Stepwise redesign of a helical minibinder against a DUF4326 domain-containing protein

The target was a DUF4326 domain-containing protein from an unclassified member of the Caudoviricetes, the tailed bacteriophages, and the sequence used may be one domain of it. The starting design was a 78-residue minibinder made of short helices joined by loops. The modelling did not settle on a dependable placement for it against the target, so there were no starting contacts to trust. Every structure here is a model, and every statement about binding is a computed prediction, not a laboratory measurement.

Target sequence: MRIGKVSDAPLAGFVDVRIDRKTIFGNKFPISLTGSRKESCDRYEAWAFSRMRKPKSKYRRRILALRQQYLAGAKLRLLCHCYPKRCHGQTIRKLIMGAS
Starting binder sequence: QLSEEELARAIRELARDLGEIVRQARSNGESPEEVIDNVKDVIYASSRMRRIKDSLRASGMSIEEFVDAVLDAVRRNL

The two are predicted to dock like this:
Amino acid sequence: MRIGKVSDAPLAGFVDVRIDRKTIFGNKFPISLTGSRKESCDRYEAWAFSRMRKPKSKYRRRILALRQQYLAGAKLRLLCHCYPKRCHGQTIRKLIMGAS
Amino acid sequence: QLSEEELARAIRELARDLGEIVRQARSNGESPEEVIDNVKDVIYASSRMRRIKDSLRASGMSIEEFVDAVLDAVRRNL
Repeated sequence: MRIGKVSDAPLAGFVDVRIDRKTIFGNKFPISLTGSRKESCDRYEAWAFSRMRKPKSKYRRRILALRQQYLAGAKLRLLCHCYPKRCHGQTIRKLIMGAS
Repeated sequence: QLSEEELARAIRELARDLGEIVRQARSNGESPEEVIDNVKDVIYASSRMRRIKDSLRASGMSIEEFVDAVLDAVRRNL
């Protein structure tokens, strides 16, 4: 599974998944609100894990749908605006891959 | 402490940023309850909130009163 920019050209064999603010996966804790990239990513991760514990969460359903695609052999590329800088895509990758 | 003008500007900037989050959440089909939960999480995580906290207390407004006012404004726009 890879992370890339929304502006990147299609990559053969990969299914592109937008994770920017136009999607439910968007970072709700931008640097402008939190004051740093570290805080932004840490807050997003805490929030995302909390949403995964809520059975009726739309975020959870969307992550689990991506996980099913991944387990079925799909090659996913997560697209954001901040790559290659650290971003919330690292959290989404963890959730899709089922990090322990 | 922030001046009255700095506090008002910080509050307006926070409300603008929250409005963007609210609009995106609604366009993505999140329920009103989920939108309110997201707004709460953002308010309490915001470094702006940490900075205006002391100024609110100095002006006699509790943090709870401020958060309730923000949430009421969000509800009116849902």

The first step was N38->D, in the binder's second helix. Predicted affinity rose by a large margin over the start, and this version became the running best. The complex now had a dependable modelled placement. D38 lay against the target's K28 and W47, formed salt bridges with K28 and R51, and hydrogen-bonded to W47. Asparagine is similar in size but uncharged, so the gain probably came from placing a negative charge between two positive target residues.

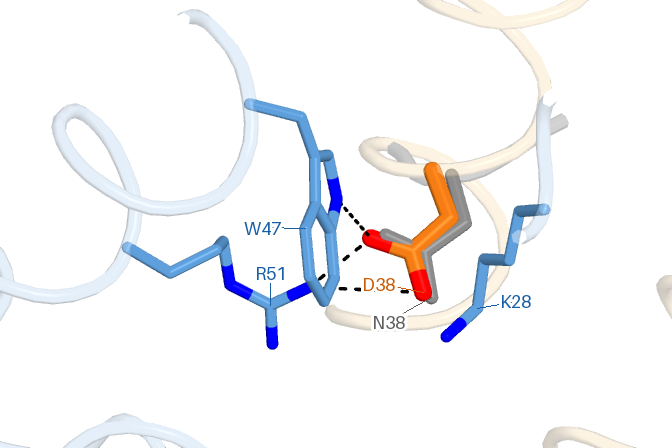
Close-up of N38->D with target residues K28, W47 and R51; the old side chain is gray, the new one orange and the target's residues blue. Dashes in these pictures mark polar contacts in a single prediction; the text goes by what most predictions agree on, which may be fewer bonds.

The next step took V42, also on helix 2, to isoleucine: V42->I. By the score it was level with the running best, which stayed as it was. Valine had rested against the target's F29 and L33; isoleucine kept both and also reached K28. Nearby, binder I21 gained contact with P30, while binder N28 exchanged I24 for K22. The site was already greasy, so one more carbon probably added little.

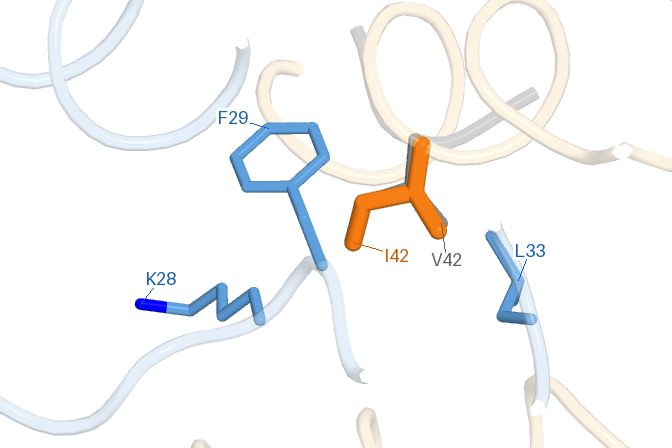
Close-up of V42->I with target residues K28, F29 and L33.

Position 38 was then revisited with D38->A. This was expected to hurt badly compared with the running best, and D38 was kept. Alanine still touched the target's K28, but the salt bridges to K28 and R51 and the hydrogen bond to W47 were gone, as was a salt bridge between binder R50 and target E39. The likely reason is that alanine has neither charge nor polarity to offer the basic residues.

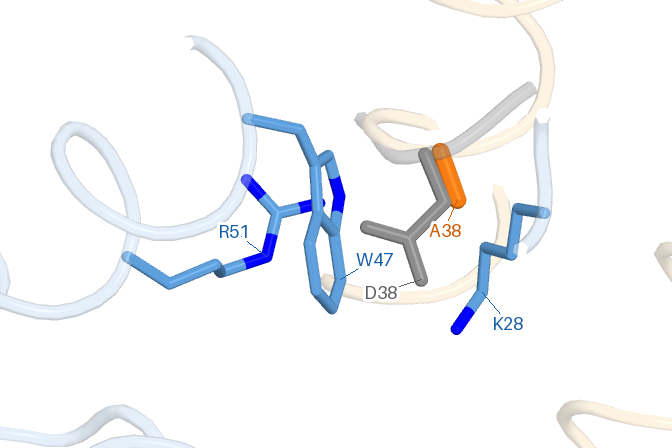
Close-up of D38->A with target residues K28, W47 and R51.

S47->I came next, at the start of the binder's third helix. The modelled interface deteriorated relative to the running best, and the serine stayed. S47 had made two hydrogen bonds to L33 of the target, one backbone to backbone and one from its side chain to L33's backbone. Isoleucine held no steady contact, and the whole binder shifted. The shifted pose gained contacts from D17, A45 and M49 to L33 or T34, but lost E34's bond to the backbone of K58, D37's salt bridge with K54 and D41's contact with W47. Isoleucine's side chain cannot hydrogen-bond, which probably contributed.

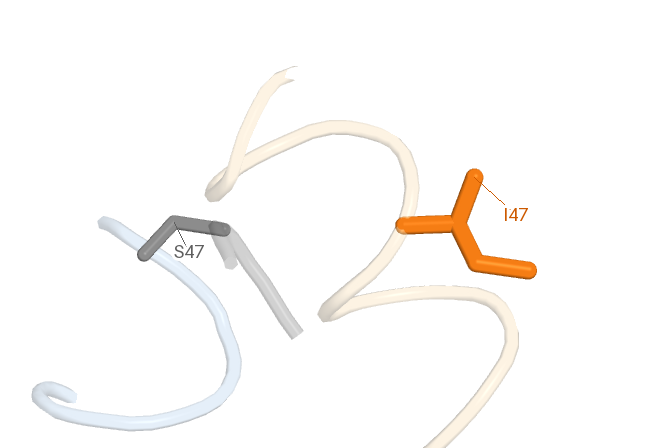
Close-up of S47->I, with the old binder laid onto the new pose; no target residue is close enough to be drawn.

Two substitutions were then made together: Y44->E, near the end of helix 2, and R50->Q, in helix 3. The pair made next to no difference to the score, and the running best was unchanged. Y44 had only grazed the target's R43, and glutamate did the same. R50 had bonded to the backbone of T34 and paired with E39, but it also sat near the like-charged R43; Q50 kept no steady contact. Losing attraction and repulsion together may have cancelled out, though the two changes were not tested apart.

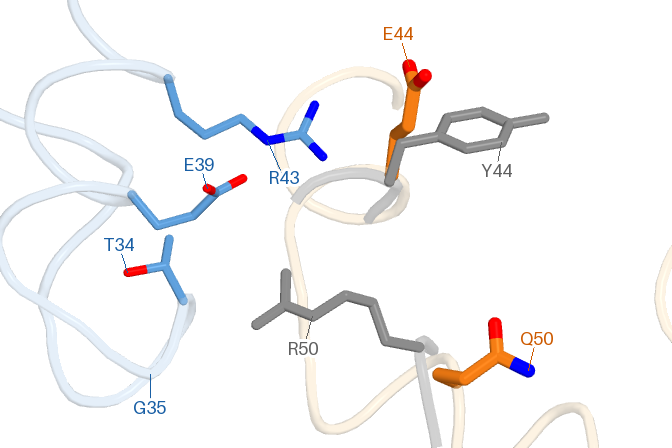
Close-up of R50->Q and Y44->E with target residues T34, G35, E39 and R43.

Another pair followed: N28->I, at the end of helix 1, and E34->N, early in helix 2. Predicted affinity fell steeply against the running best, so both original residues stayed. In the running best, binder N28 lay against the target's T23 and I24 and hydrogen-bonded to the backbone of T23, while E34 bonded to the backbone of K58. With both replaced, the model no longer gave a placement worth reading. Isoleucine's side chain cannot replace asparagine's hydrogen bond, which may be part of the cause, but the pair does not show which change did the damage.

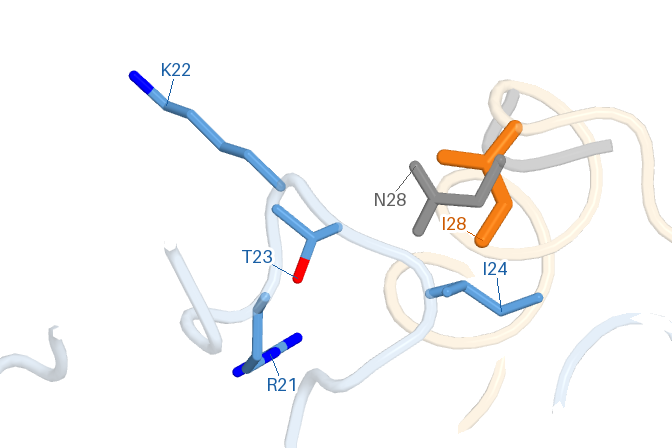
Close-up of N28->I with target residues R21, K22, T23 and I24.

The following step paired E30->M, in the loop between helices 1 and 2, with S46->A, in the loop before helix 3. The result was far inferior to the running best, and neither was carried forward. E30 had formed a salt bridge with the target's K28, and S46 had sat against L33. The altered design lost its dependable placement, so its contacts cannot be compared. Methionine removes a charge and alanine a hydroxyl, but the blame cannot be divided between them.

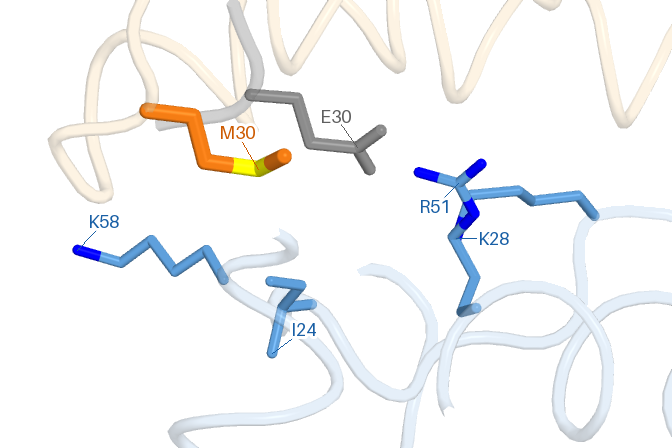
Close-up of E30->M with target residues I24, K28, R51 and K58.

N28->Q then tested a longer relative of asparagine at the end of helix 1. It was expected to hurt, and the running best kept N28. On paper the contacts looked no poorer: Q28 still touched the target's T23 and I24, and bonded to the backbones of both R21 and T23. The contact list therefore does not explain the loss. One possibility is that the longer, more flexible side chain costs more to hold in place.

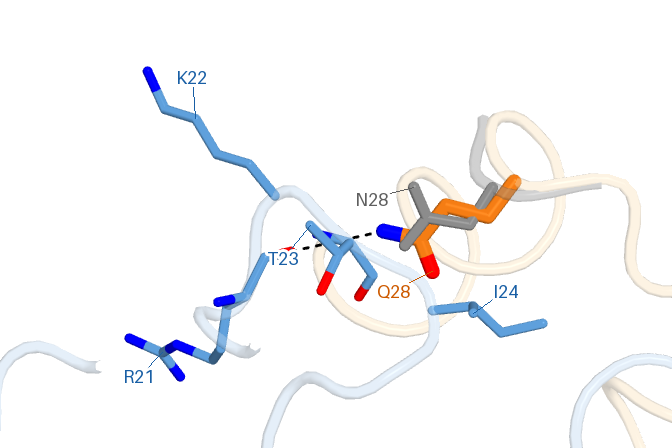
Close-up of N28->Q with target residues R21, K22, T23 and I24.

The loop residue E30 was next changed by itself, E30->V. The score hardly moved, and the running best remained in place. The salt bridge to the target's K28 was replaced by contact between V30 and I24. Around it, binder N28 moved its hydrogen bond from the backbone of T23 to that of K22, E34 gained one to S57, V42 touched K28, and D38 lost its salt bridge with K28. A greasy contact in place of a charged one seems to have come out roughly even.

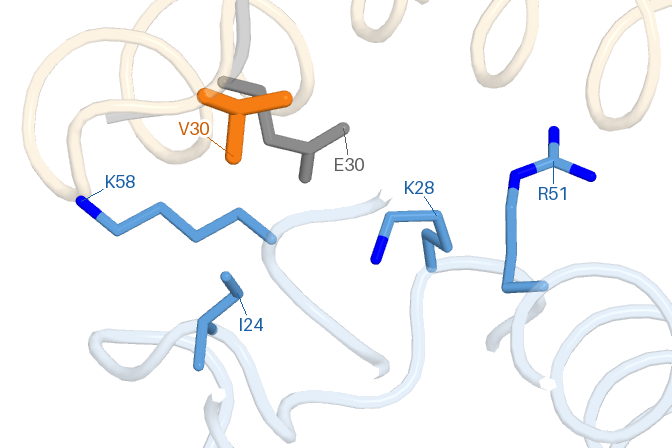
Close-up of E30->V with target residues I24, K28, R51 and K58.

A25->Q placed a longer, polar side chain on helix 1. By the score it was inferior to the running best, and the alanine was retained. A25 had made only slight contact with the target's K28; Q25 lay against it more fully, and its neighbor Q24 gained a hydrogen bond to the backbone of R21. These gains do not account for the poorer result. The added bulk may have been a burden where a small residue had sufficed.

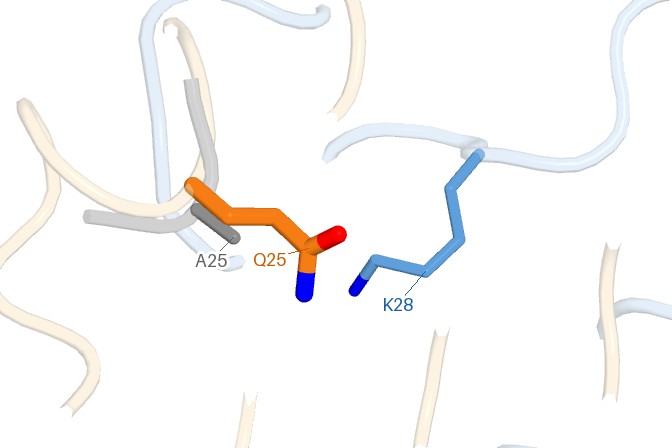
Close-up of A25->Q with target residue K28.

Then came I21->S, on helix 1, together with D41->I, on helix 2. The modelled interface deteriorated sharply, and the running best kept both original residues. I21 had rested against the target's K28, and S21 made no steady contact. D41 had touched F29 and W47, and I41 kept only F29. E34's backbone gained a hydrogen bond to R51, which did not make up the difference. One change removed greasy surface and the other a negative charge, and either could have mattered.

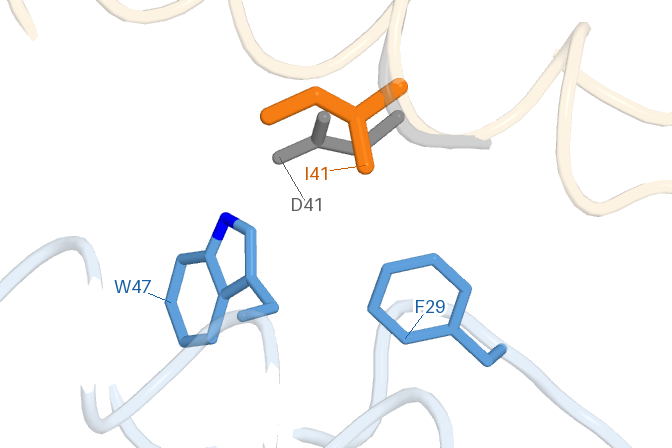
Close-up of D41->I with target residues F29 and W47.

The next pair was D38->A with S47->D. It was expected to hurt badly against the running best, and was not adopted. Together the changes cost the complex its dependable placement, and with it D38's salt bridges to the target's K28 and R51 and S47's hydrogen bonds to L33. D38->A had already been heavily unfavorable alone, so the missing charge probably explains much of this. What S47->D added cannot be separated.

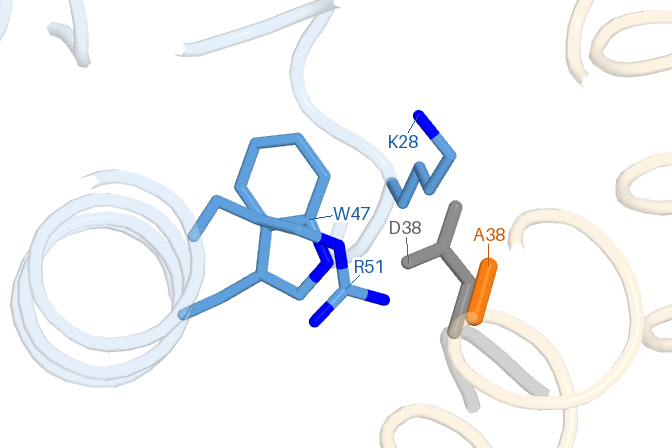
Close-up of D38->A with target residues K28, W47 and R51.

D38->E was tried with A73->I, the latter on helix 4, where A73 had no steady contact with the target. Predicted affinity dropped heavily relative to the running best, and both changes were left behind. Glutamate keeps the negative charge but is one carbon longer, and no dependable placement came back to show whether it could still reach K28, W47 and R51. The extra length may have been poorly tolerated, but A73->I could also have contributed.

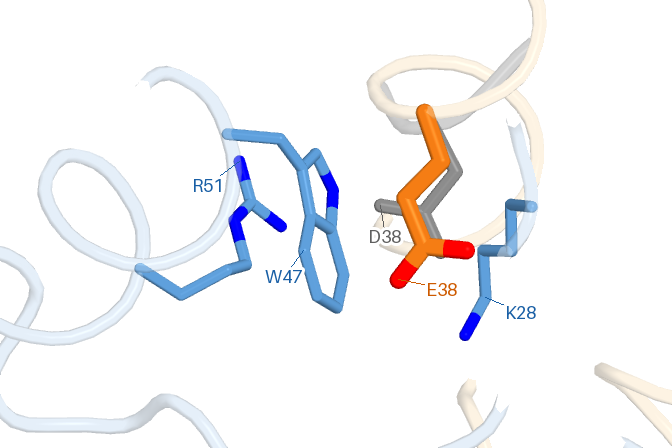
Close-up of D38->E with target residues K28, W47 and R51.

At the end of helix 2, A45->V enlarged a small side chain. The result was much inferior to the running best, and A45 stayed. Both alanine and valine touched the target's F29 and R43, and the one listed loss was D38's contact with W47. That seems too little to explain so large a drop. Valine's extra bulk may have strained a closely fitted spot.

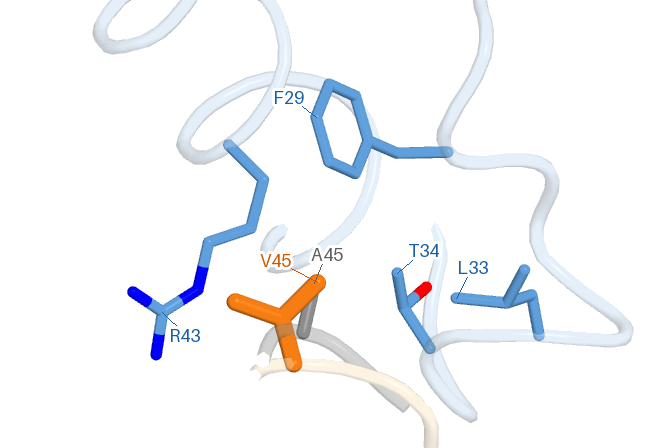
Close-up of A45->V with target residues F29, L33, T34 and R43.

E30->L returned to the loop between helices 1 and 2. The modelled interface improved on the running best, and L30 was carried forward. The salt bridge with the target's K28 gave way to contact with I24. Binder N28 shifted its hydrogen bond from T23's backbone to I24's, while Q24 lost contact with R21 and D38 lost its salt bridge with K28. Leucine suits a greasy neighbor such as I24, but valine made the same contact without a gain, so the contacts do not show why leucine did better.

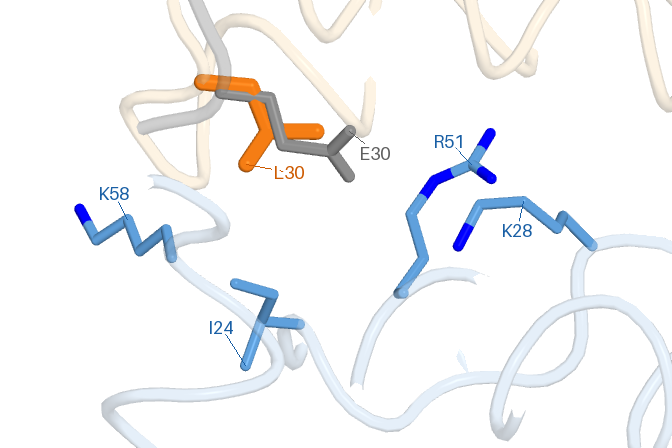
Close-up of E30->L with target residues I24, K28, R51 and K58.

With L30 in place, E4->P and Q24->N were made together, both on helix 1. The pair was expected to help, and this version became the running best. Position 4 had no steady target contact before or after. Q24 had only skimmed the target's R21, whereas N24 hydrogen-bonded to R21's backbone, and binder N28 gained a bond to the backbone of K22. The shorter polar side chain at 24 may suit this edge better, but the share owed to E4->P is unknown.

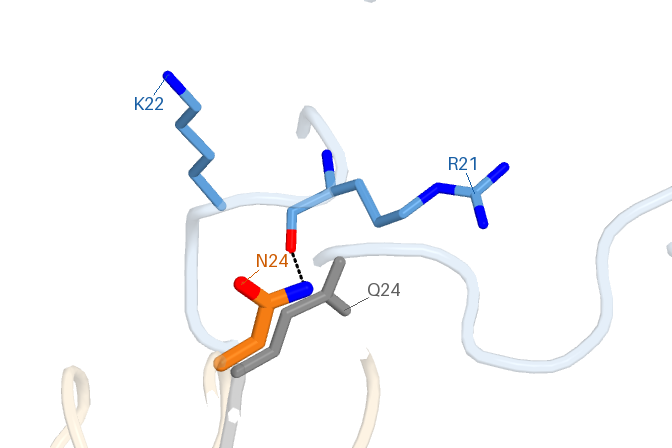
Close-up of Q24->N with target residues R21 and K22.

V42->I was then tried again, this time with I52->M on helix 3. Predicted affinity fell, and the running best was kept. I42 again touched the target's K28, F29 and L33, while position 52 had no steady contact either way. R50 gained a bond to T34's backbone and a salt bridge with E39, and D37's backbone bonded to R51, but D17 lost L33 and N28 lost its bond to I24's backbone. V42->I alone had been neutral in an earlier background, so I52->M or the changed context may be responsible.

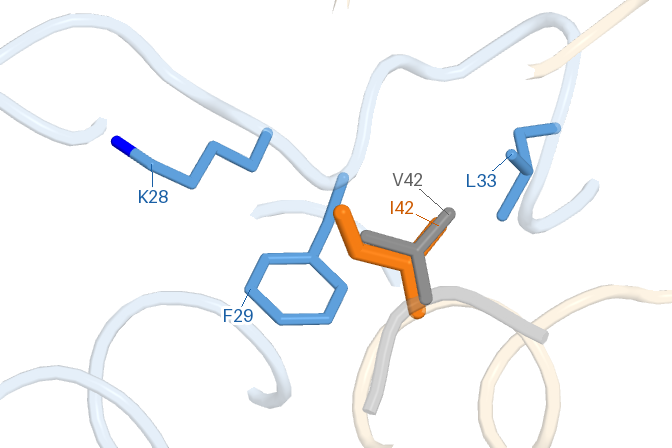
Close-up of V42->I with target residues K28, F29 and L33.

The overall best was therefore the version carrying E4->P, Q24->N, E30->L and N38->D, predicted to be far better than the start.

Final binder sequence: QLSPEELARAIRELARDLGEIVRNARSNGLSPEEVIDDVKDVIYASSRMRRIKDSLRASGMSIEEFVDAVLDAVRRNL

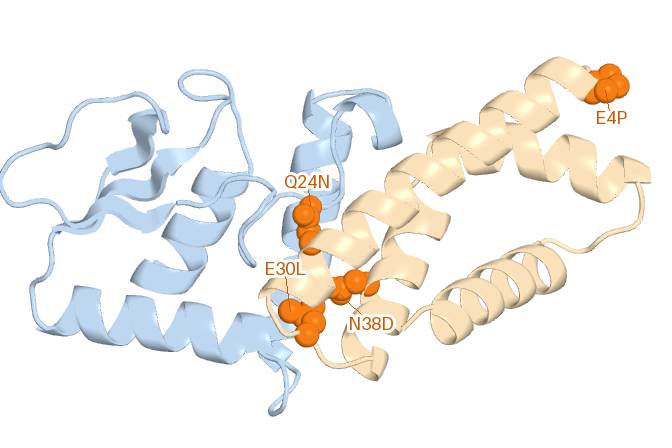
The whole final complex, with the target pale blue, the binder pale orange and the side chains that differ from the start as orange spheres.

Taken together, the predictions favor a binder that sets a short acid at position 38 against the target's basic K28 and R51, beside W47. Alanine there was heavily unfavorable, and glutamate failed in company with another change. In the final model D38 kept its salt bridge with R51 but not the one with K28, so the R51 pairing looks like the steadier of the two. D41 also paired with R51, and D37 with K54.

Polar side chains that reach the target's backbone matter as well. Serine at 47 held L33, and isoleucine there was worse. Asparagine at 28 held K22 and I24; glutamine was worse despite similar bonds. Asparagine at 24 looks promising beside R21, though it arrived with E4->P.

Greasy contacts belong where the target is greasy: leucine at 30 against I24, and valine at 42 against F29 and L33. Enlarging valine to isoleucine brought no predicted gain. I21 and D41 are best left alone, since changing both was costly, though which mattered more is unresolved. Positions 25 and 45 favor alanine, and larger residues there should be avoided. Y44 and R50 tolerated a joint change, so they appear to carry less of the interface. Whether the final design binds at all remains to be tested.